# Antibody variants against a bacterial methyltransferase-family protein

The target is a bacterial methylated-DNA-[protein]-cysteine S-methyltransferase DNA binding domain-containing protein.

Target sequence (its residues carry no prefix): MSTFLRAVRRVVLAIPRGTTLSYGEVALRAGKPGGARAVVAALHRLDDIPWWRVARHDGTLAPQVAHQQAALLRQEGWKPRRRPAKRG

Starting antibody Fv (heavy chain H: and light chain L:, each numbered sequentially): VH: QVQLVQSGAEVKKPGASVKVSCKASGYTFINYNINWVRQAPRQGLEWMGMIYVHADAHRYAQKFKDRVTMTRDTSTSTVYMELSSLRSEDTAVYYCARSDIGRRYGDYLDYWGQGTLVTVSS VL: DIVMTQTPLSLSVTPGQPASISCRSSESLLVDDEVNLLYWYLHKPGQPPQLLIYLASKRYSGVPDRFSGSGSGTDFTLKISRVEAEDVGVYYCMQYLDNLATFGGGTKVEIK

Predicted structure:
């Protein structure tokens, strides 16, 4: 596992239940300021992490995972600033 | 070591309901979602929906949303799929299959149950 | 719903020869400009389906290296470099955008 992947894993595991960090905030704490896209790539490669605690800066959820991400976050007591995607 | 063991075959009349169970073992139950897929005779695979086991929430395929209910019991590590208002077209083998929640885009169905034949005949 | 179209509907292959199966989706499966949410399964008679390829090109654990997946966006291919008797069955592509899956219609592979 690369040094950056290891750092992203450490940062994401430390996000408290029911809260989120932005991709940019994770990148900064992982040692790659401005590396939000690198965090997206890292989240595809990492196993057994609470990836759902990483959301967009404006609090919205990425459409391709929004339904599951909202379900996972709500189980943790998260309250969205925007309405989540409709349940199927 | 991972196993999904389904309940036995069922024979039903049109208009009835069927409830198929899927008991998980060999892994941490709440870390995976359970999907249901069926195959009618001489037909392809058809995804019916999934249950988010950890959240006790679901996502159903549009075709089934008015007739299917998926539930789980964490104390027995078991998922249930109930299909109501059965028709002869619902004759199929029904499979449960797990997908990982611990990876973003971990939606592949890596372990499958053995299948449950449901026959609907008048 | 995203429609998945597979071709051909069936293949009859001489043992040891290559096989190629095409899958086309009605919408792009490429997410984050990097990852395609496309999966390949093999369904042998009398057995549950088994996963072969995930994320378009990654071989699942224990899957022989004669299986490879490729493609991006809307067009995907599964290749078997040398078909063996144990490879007989129906191959399905599947997409899984936003936890709403659809399967392709299947491609039956038989030995000549």
């Amino acid at each position: 596992m690369s040094t950056f992947l290891r750092a992203v894993r450490r940062v994401v595991l430390a996000i408290p239940r029911g809260t989120t960090l932005s991709y940019g905030e994770v990148a900064l704490r992982a040692g790659k300021p401005g590396g939000a896209r690198a965090v997206v790539a890292a989240l595809h490669r990492l196993d057994d992490i609470p990836w759902w605690r990483v959301a967009r800066h404006d609090g919205t959820l990425a459409p391709q995972v929004a339904h599951q991400q909202a379900a996972l976050l709500r189980q943790e007591g998260w309250k969205p600033r925007r309405r989540p995607a409709k349940r199927g | 070591q991972v196993q999904l063991v389904q309940s036995g075959a069922e024979v039903k009349k049109p208009g009835a309901s069927v409830k198929v169970s899927c008991k998980a073992s060999g892994y941490t139950f709440i870390n995976y979602n359970i999907n249901w897929v069926r195959q009618a005779p001489r037909q392809g695979l058809e995804w019916m929906g999934m249950i988010y086991v950890h959240a006790d929430a679901h996502r159903y395929a549009q075709k089934f949303k008015d007739r299917v209910t998926m539930t789980r019991d964490t104390s027995t590590s078991t998922v249930y799929m109930e299909l109501s208002s059965l028709r002869s077209e619902d004759t199929a083998v029904y499979y449960c299959a797990r997908s990982d929640i611990g990876r973003r885009y971990g939606d592949y169905l890596d372990y499958w149950g053995q299948g449950t034949l449901v026959t609907v005949s008048s | 719903d995203i429609v998945m179209t597979q071709t051909p509907l069936s293949l009859s292959v001489t043992p040891g020869q290559p096989a190629s199966i095409s899958c086309r989706s009605s919408e792009s499966l490429l997410v984050d400009d990097e990852v395609n949410l496309l999966y390949w399964y093999l369904h042998k008679p009398g057995q549950p389906p088994q996963l072969l390829i995930y994320l378009a090109s990654k071989r699942y654990s224990g899957v022989p290296d004669r299986f490879s997946g490729s493609g991006s966006g809307t067009d995907f291919t599964l290749k078997i470099s040398r078909v063996e008797a144990e490879d007989v069955g129906v191959y399905y592509c599947m997409q899984y955008l936003d936890n709403l899956a659809t399967f392709g219609g299947g491609t039956k592979v038989e030995i000549k």

Nothing here is measured at the bench: both the structures and the outcomes are computed predictions.

## The heavy-chain loops

Q: What happens when H:arginine 59, in CDR-H2, is changed to threonine?

A: Predicted binding is much weaker than for the starting design, which remains the template, the best design so far and the basis for each mutant. H:Arg59 lies against target His67 and hydrogen-bonds to it. Threonine is probably too short to do either, though the mutant cannot be placed reliably on the target.

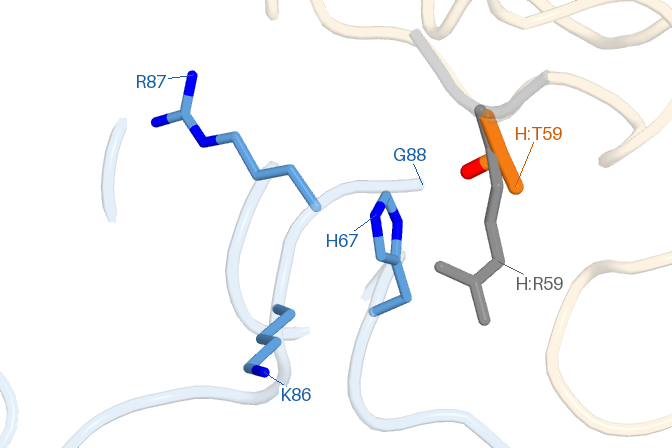
H:arginine 59 (old side chain, gray) to threonine (new, orange), overlaid on the template's pose, with His67 and other target residues in blue. In every panel, a dashed line is a polar contact in that particular model; a bond that most other predictions lack is treated as absent in the text.

Q: How does H:glycine 102 to phenylalanine, in CDR-H3, fare?

A: It is predicted to destabilize the complex. H:Gly102 forms backbone-to-backbone hydrogen bonds with Asp48 and Ile49 in a target loop. A side chain may disturb this close pairing, but the mutant's binding geometry is uncertain.

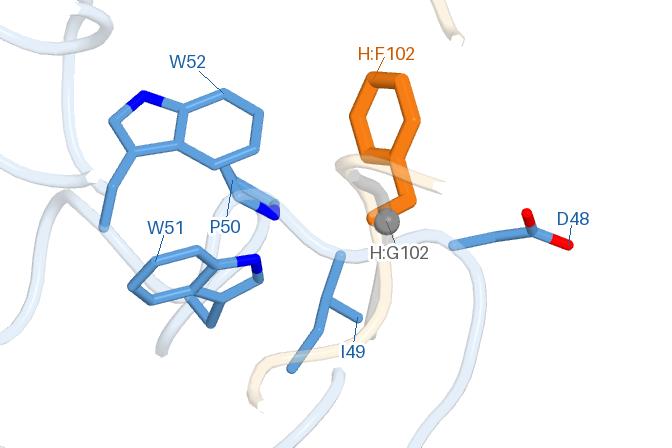
H:glycine 102 to phenylalanine, beside target Asp48 through Trp52.

Q: What about H:tyrosine 105 to serine, further along that loop?

A: This mutant is expected to be a weaker binder. The tyrosine ring rests against His44, Gln64 and Val65. Serine keeps a hydroxyl but probably cannot cover that surface, and no dependable bound structure emerges.

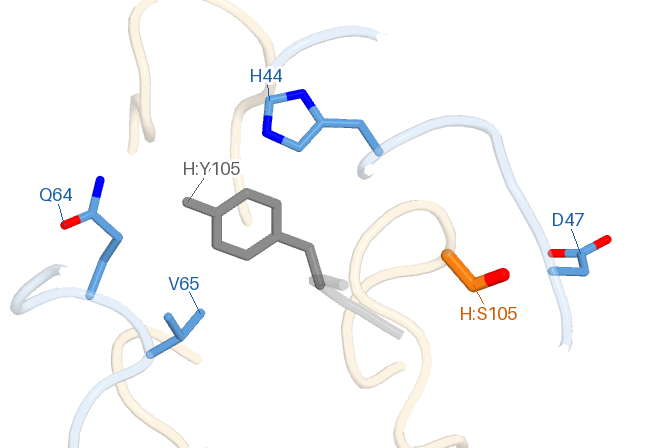
H:tyrosine 105 to serine, overlaid on the template's pose, near target His44, Gln64 and Val65.

Q: And next door, H:arginine 104 to serine?

A: The mutation is predicted to diminish binding sharply. H:Arg104 contacts Leu43, Trp51 and Val65 and hydrogen-bonds to Tyr23. Arginine suits such a site because it has a long hydrocarbon stem and a polar tip. The mutant's placement is unresolved, but serine likely lacks the reach for either job.

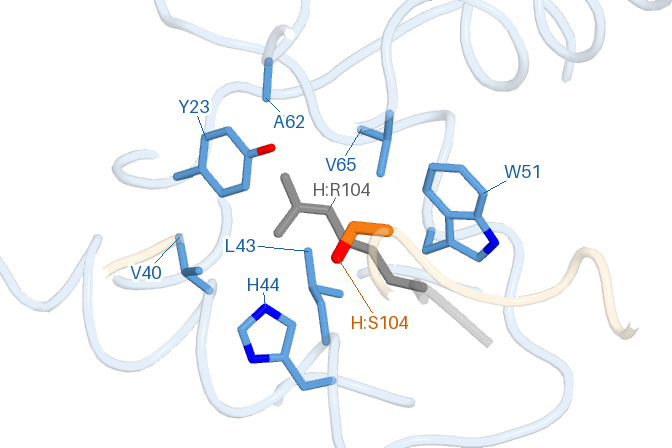
H:arginine 104 to serine, overlaid on the template's pose, with target residues including Tyr23, Leu43, Trp51 and Val65.

## The light chain around target Gln64

Q: What does L:aspartate 98 to isoleucine do in CDR-L3?

A: Predicted binding is essentially unchanged, and the template stays. L:Asp98 leans on Gln64, pairs with it backbone to backbone, and hydrogen-bonds to the backbone of Ala66 and His67. Isoleucine only grazes Pro63 and Gln64. The aspartate's bonds may bring little net benefit, perhaps because taking a charged group out of water is costly.

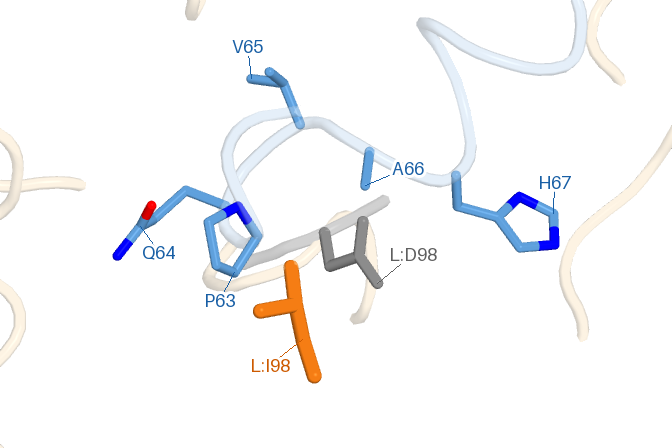
L:aspartate 98 to isoleucine, alongside target Pro63 through His67.

Q: How does L:aspartate 32 to serine, in CDR-L1, compare?

A: It is inferior by the score. L:Asp32 touches Val40 and hydrogen-bonds to Gln64. The shorter serine may be unable to reach both, although its own contacts cannot be read with confidence.

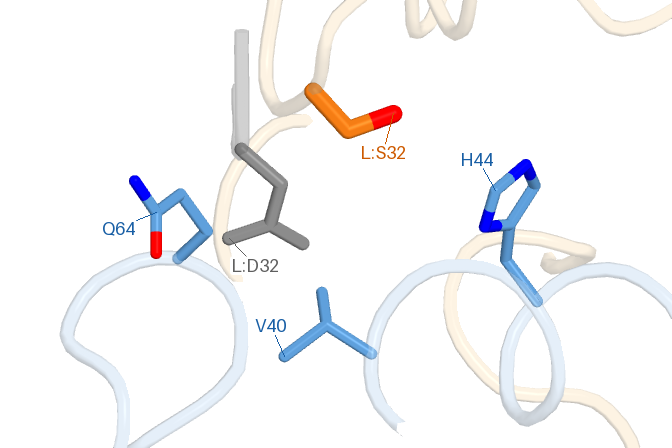
L:aspartate 32 to serine, near target Val40, His44 and Gln64.

## The rim near target His67

Q: What follows from H:histidine 58 to threonine, in CDR-H2?

A: Predicted binding is stronger, and this mutant becomes the template. Both side chains merely brush His67, and nearby H:His54 loses a backbone hydrogen bond to Gln75. The contacts do not explain the gain.

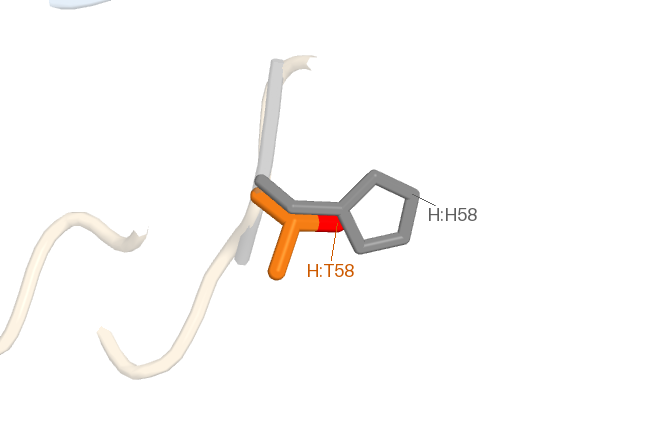
H:histidine 58 to threonine, with no target residue near enough to draw.

## The CDR3 loops of both chains

Q: With H:Thr58 in place, what is the effect of L:asparagine 99 to leucine?

A: It is predicted to destabilize the complex severely. L:Asn99, in CDR-L3, sits against Gln68. Leucine is similar in size but nonpolar, which may suit a glutamine neighbour poorly. The prediction settles on no clear binding mode.

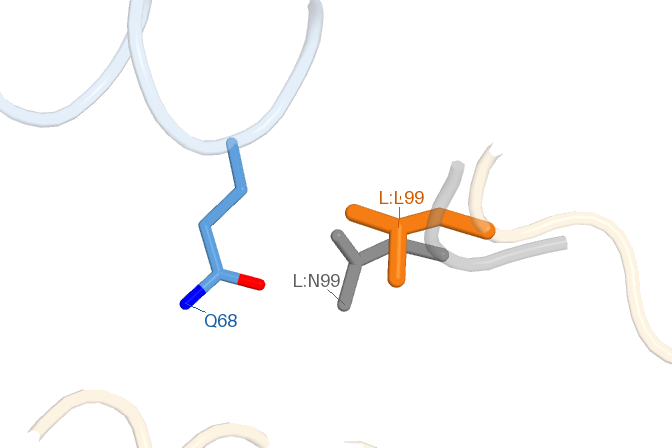
L:asparagine 99 to leucine, next to target Gln68.

Q: Back in CDR-H3, how does H:glycine 102 to alanine turn out?

A: The mutant is expected to be a far weaker binder. Its position on the target is uncertain, but even a methyl group seems enough to upset glycine's backbone pairing with Asp48 and Ile49.

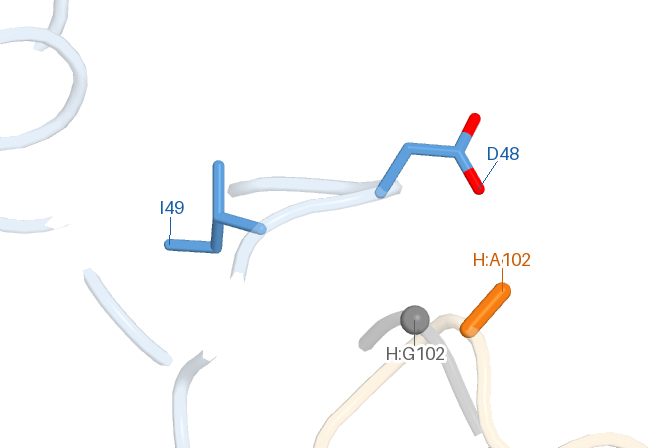
H:glycine 102 to alanine, beside target Asp48 and Ile49.

Q: And H:glycine 102 to serine?

A: Predicted binding is weaker. Serine contacts Asp48 and keeps the backbone bond to it, but the bond to Ile49 disappears. A close approach of like charges, H:Asp100 and target Asp48, also goes away without rescuing the mutant. Phenylalanine, alanine and serine all lose, and not in order of size, so the loop may need a backbone shape that glycine adopts most easily.

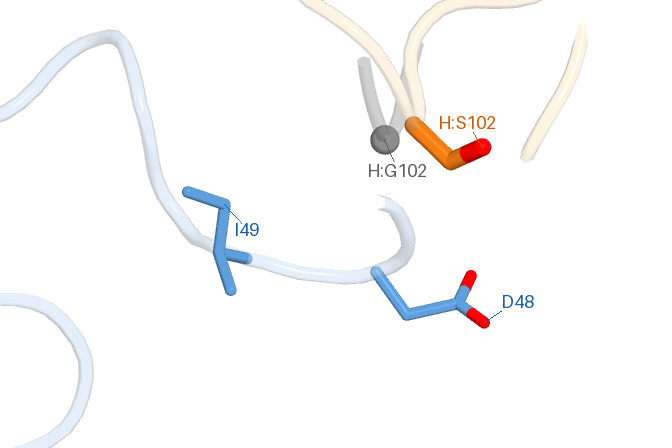
H:glycine 102 to serine, beside target Asp48 and Ile49.

Q: What does L:asparagine 99 to aspartate do?

A: It is far inferior by the score. Aspartate nearly matches the shape of the asparagine that meets Gln68, but its side chain is charged and cannot donate a hydrogen bond. As with leucine, no reliable complex is modelled. Together, the two results suggest that the neutral amide itself matters.

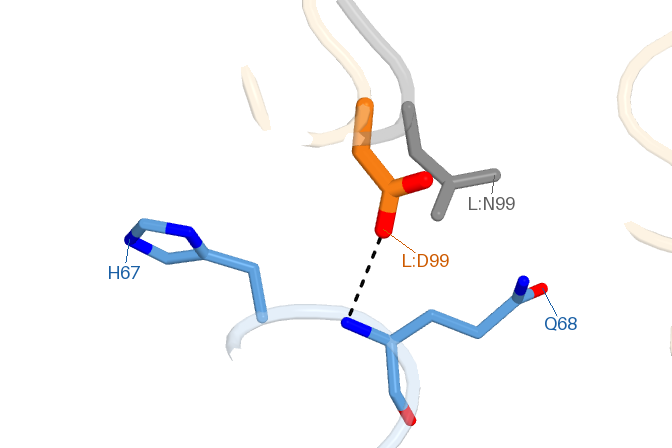
L:asparagine 99 to aspartate, near target His67 and Gln68.

Q: How about H:tyrosine 105 to aspartate?

A: This is predicted to diminish binding greatly. In the current template, H:Tyr105 hydrogen-bonds to Gln64 as well as covering His44, Gln64 and Val65. Like serine, aspartate removes the ring, and its charge may add a penalty near target Asp47. That is an inference, since the bound arrangement is unclear.

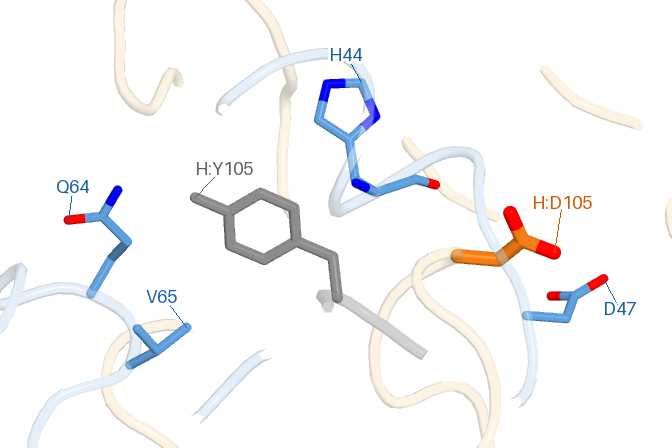
H:tyrosine 105 to aspartate, overlaid on the template's pose, with target His44, Asp47, Gln64 and Val65.

Q: What comes of L:aspartate 98 to tyrosine?

A: It is predicted to boost binding, and L:Tyr98 joins H:Thr58 in the template. Tyrosine gives up the hydrogen bonds to Ala66 and His67, keeps the backbone pairing with Gln64, and lies against both Pro63 and Gln64. Aromatic rings often sit well on proline, which could explain why tyrosine helps where the loosely fitting isoleucine does not.

Other contacts shift too and may contribute. L:Asp33 gains a salt bridge to Arg37, while L:Asn99 gains contact with Val65 and a hydrogen bond to the His67 backbone. H:Arg59 loses its hydrogen bond to His67.

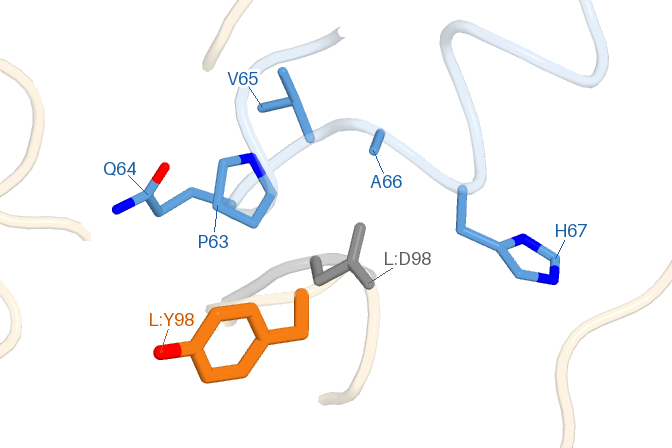
L:aspartate 98 to tyrosine, alongside target Pro63 through His67.

## CDR-L1 between target Val40 and Gln64

Q: On this template, how does L:valine 31 to serine perform?

A: It is expected to be a weaker binder. Serine still touches Gln64, as valine does, but offers less nonpolar surface. The loop's contacts also rearrange: L:Asp32 trades Val40 for a salt bridge to Arg56, and L:Asp33 picks up Val40 while losing its salt bridge to Arg37. Valine may help hold CDR-L1 in a more favorable position.

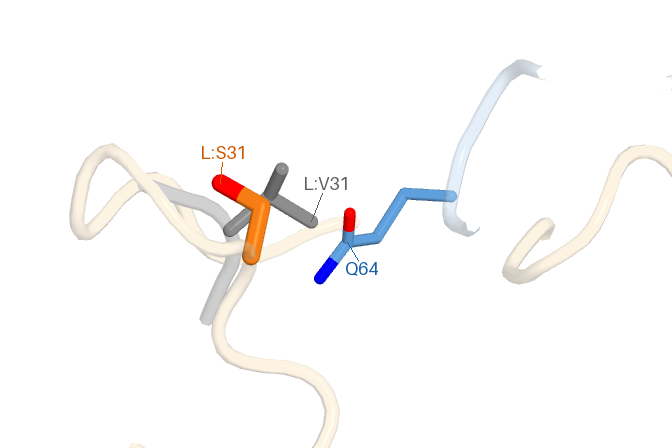
L:valine 31 to serine, next to target Gln64.

## CDR-H2 along the target helix

Q: What is the result of H:histidine 54 to arginine?

A: The mutation is predicted to stabilize the complex substantially, and it is carried into the template. Histidine touches Gln75 and hydrogen-bonds to it, whereas arginine lies against Leu72. Elsewhere, H:Ala55 gains contact with Leu72, H:Ile101 meets Trp52, and L:Glu34 forms a salt bridge with Arg45. The new arginine makes no salt bridge itself, so the benefit may come from its long stem and a better seating of the whole antibody.

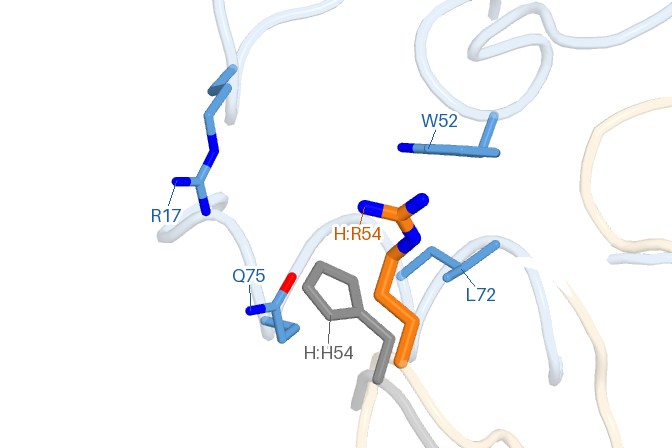
H:histidine 54 to arginine, with target Arg17, Trp52, Leu72 and Gln75.

Q: What happens with H:tyrosine 52 to leucine, in the same loop?

A: Predicted binding is much weaker, so the tyrosine stays. H:Tyr52 spans His67, Gln68 and Ala71 and hydrogen-bonds to His67. Leucine, with neither ring nor hydroxyl, contacts Gln68 and Leu72 instead. H:Ala55 also loses Leu72, H:Arg104 loses a contact with His44, and H:Tyr105 loses its hydrogen bond to Gln64. These wider losses suggest that the tyrosine helps position both heavy-chain loops.

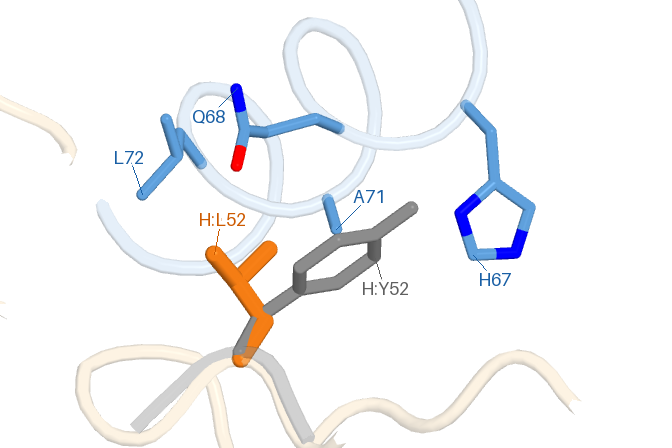
H:tyrosine 52 to leucine, with target His67, Gln68, Ala71 and Leu72.

## The whole interface

The best design carries three mutations: H:histidine 58 to threonine, L:aspartate 98 to tyrosine and H:histidine 54 to arginine. It is expected to be a much stronger binder than the start, and its interface is predicted with confidence.

Its sequence: VH: QVQLVQSGAEVKKPGASVKVSCKASGYTFINYNINWVRQAPRQGLEWMGMIYVRADATRYAQKFKDRVTMTRDTSTSTVYMELSSLRSEDTAVYYCARSDIGRRYGDYLDYWGQGTLVTVSS VL: DIVMTQTPLSLSVTPGQPASISCRSSESLLVDDEVNLLYWYLHKPGQPPQLLIYLASKRYSGVPDRFSGSGSGTDFTLKISRVEAEDVGVYYCMQYLYNLATFGGGTKVEIK

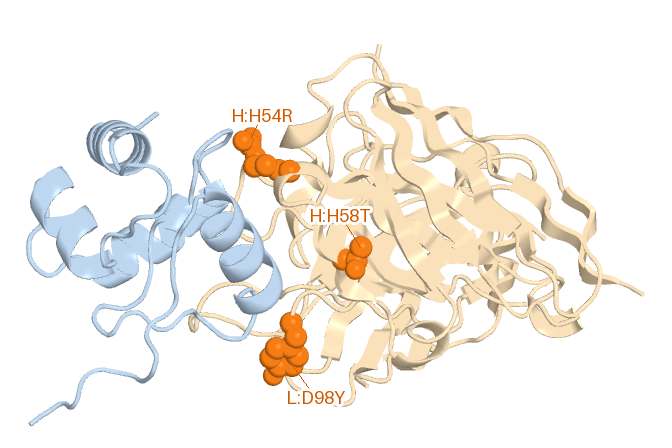
The final complex, with the target pale blue, the antibody pale orange and the side chains that differ from the start as orange spheres.

## What the target wants from a binder

The predictions favor a CDR-H3 that pairs its backbone with target Asp48 and Ile49 through H:Gly102. Large side chains follow: H:Arg103 forms a salt bridge with Asp47 (a position not varied here), H:Arg104 reaches Tyr23, Leu43 and Trp51, and aromatic H:Tyr105 covers His44, Gln64 and Val65.

Along the target helix from His67 to Gln75, they favor the ring and hydroxyl of H:Tyr52, with long side chains at H:Arg54 and H:Arg59 against Leu72 and His67 respectively. H:Thr58 is preferred for no evident contact reason.

In the light chain, they favor aromatic L:Tyr98 on Pro63 and Gln64, the neutral amide of L:Asn99 beside Gln68, and nonpolar L:Val31 and acidic L:Asp32 at Gln64.

The predictions argue against adding a side chain at H:Gly102, shortening the tested arginines and tyrosines of the heavy chain, putting serine at L:Val31 or L:Asp32, and replacing L:Asn99 with a nonpolar or acidic residue, however similar in size.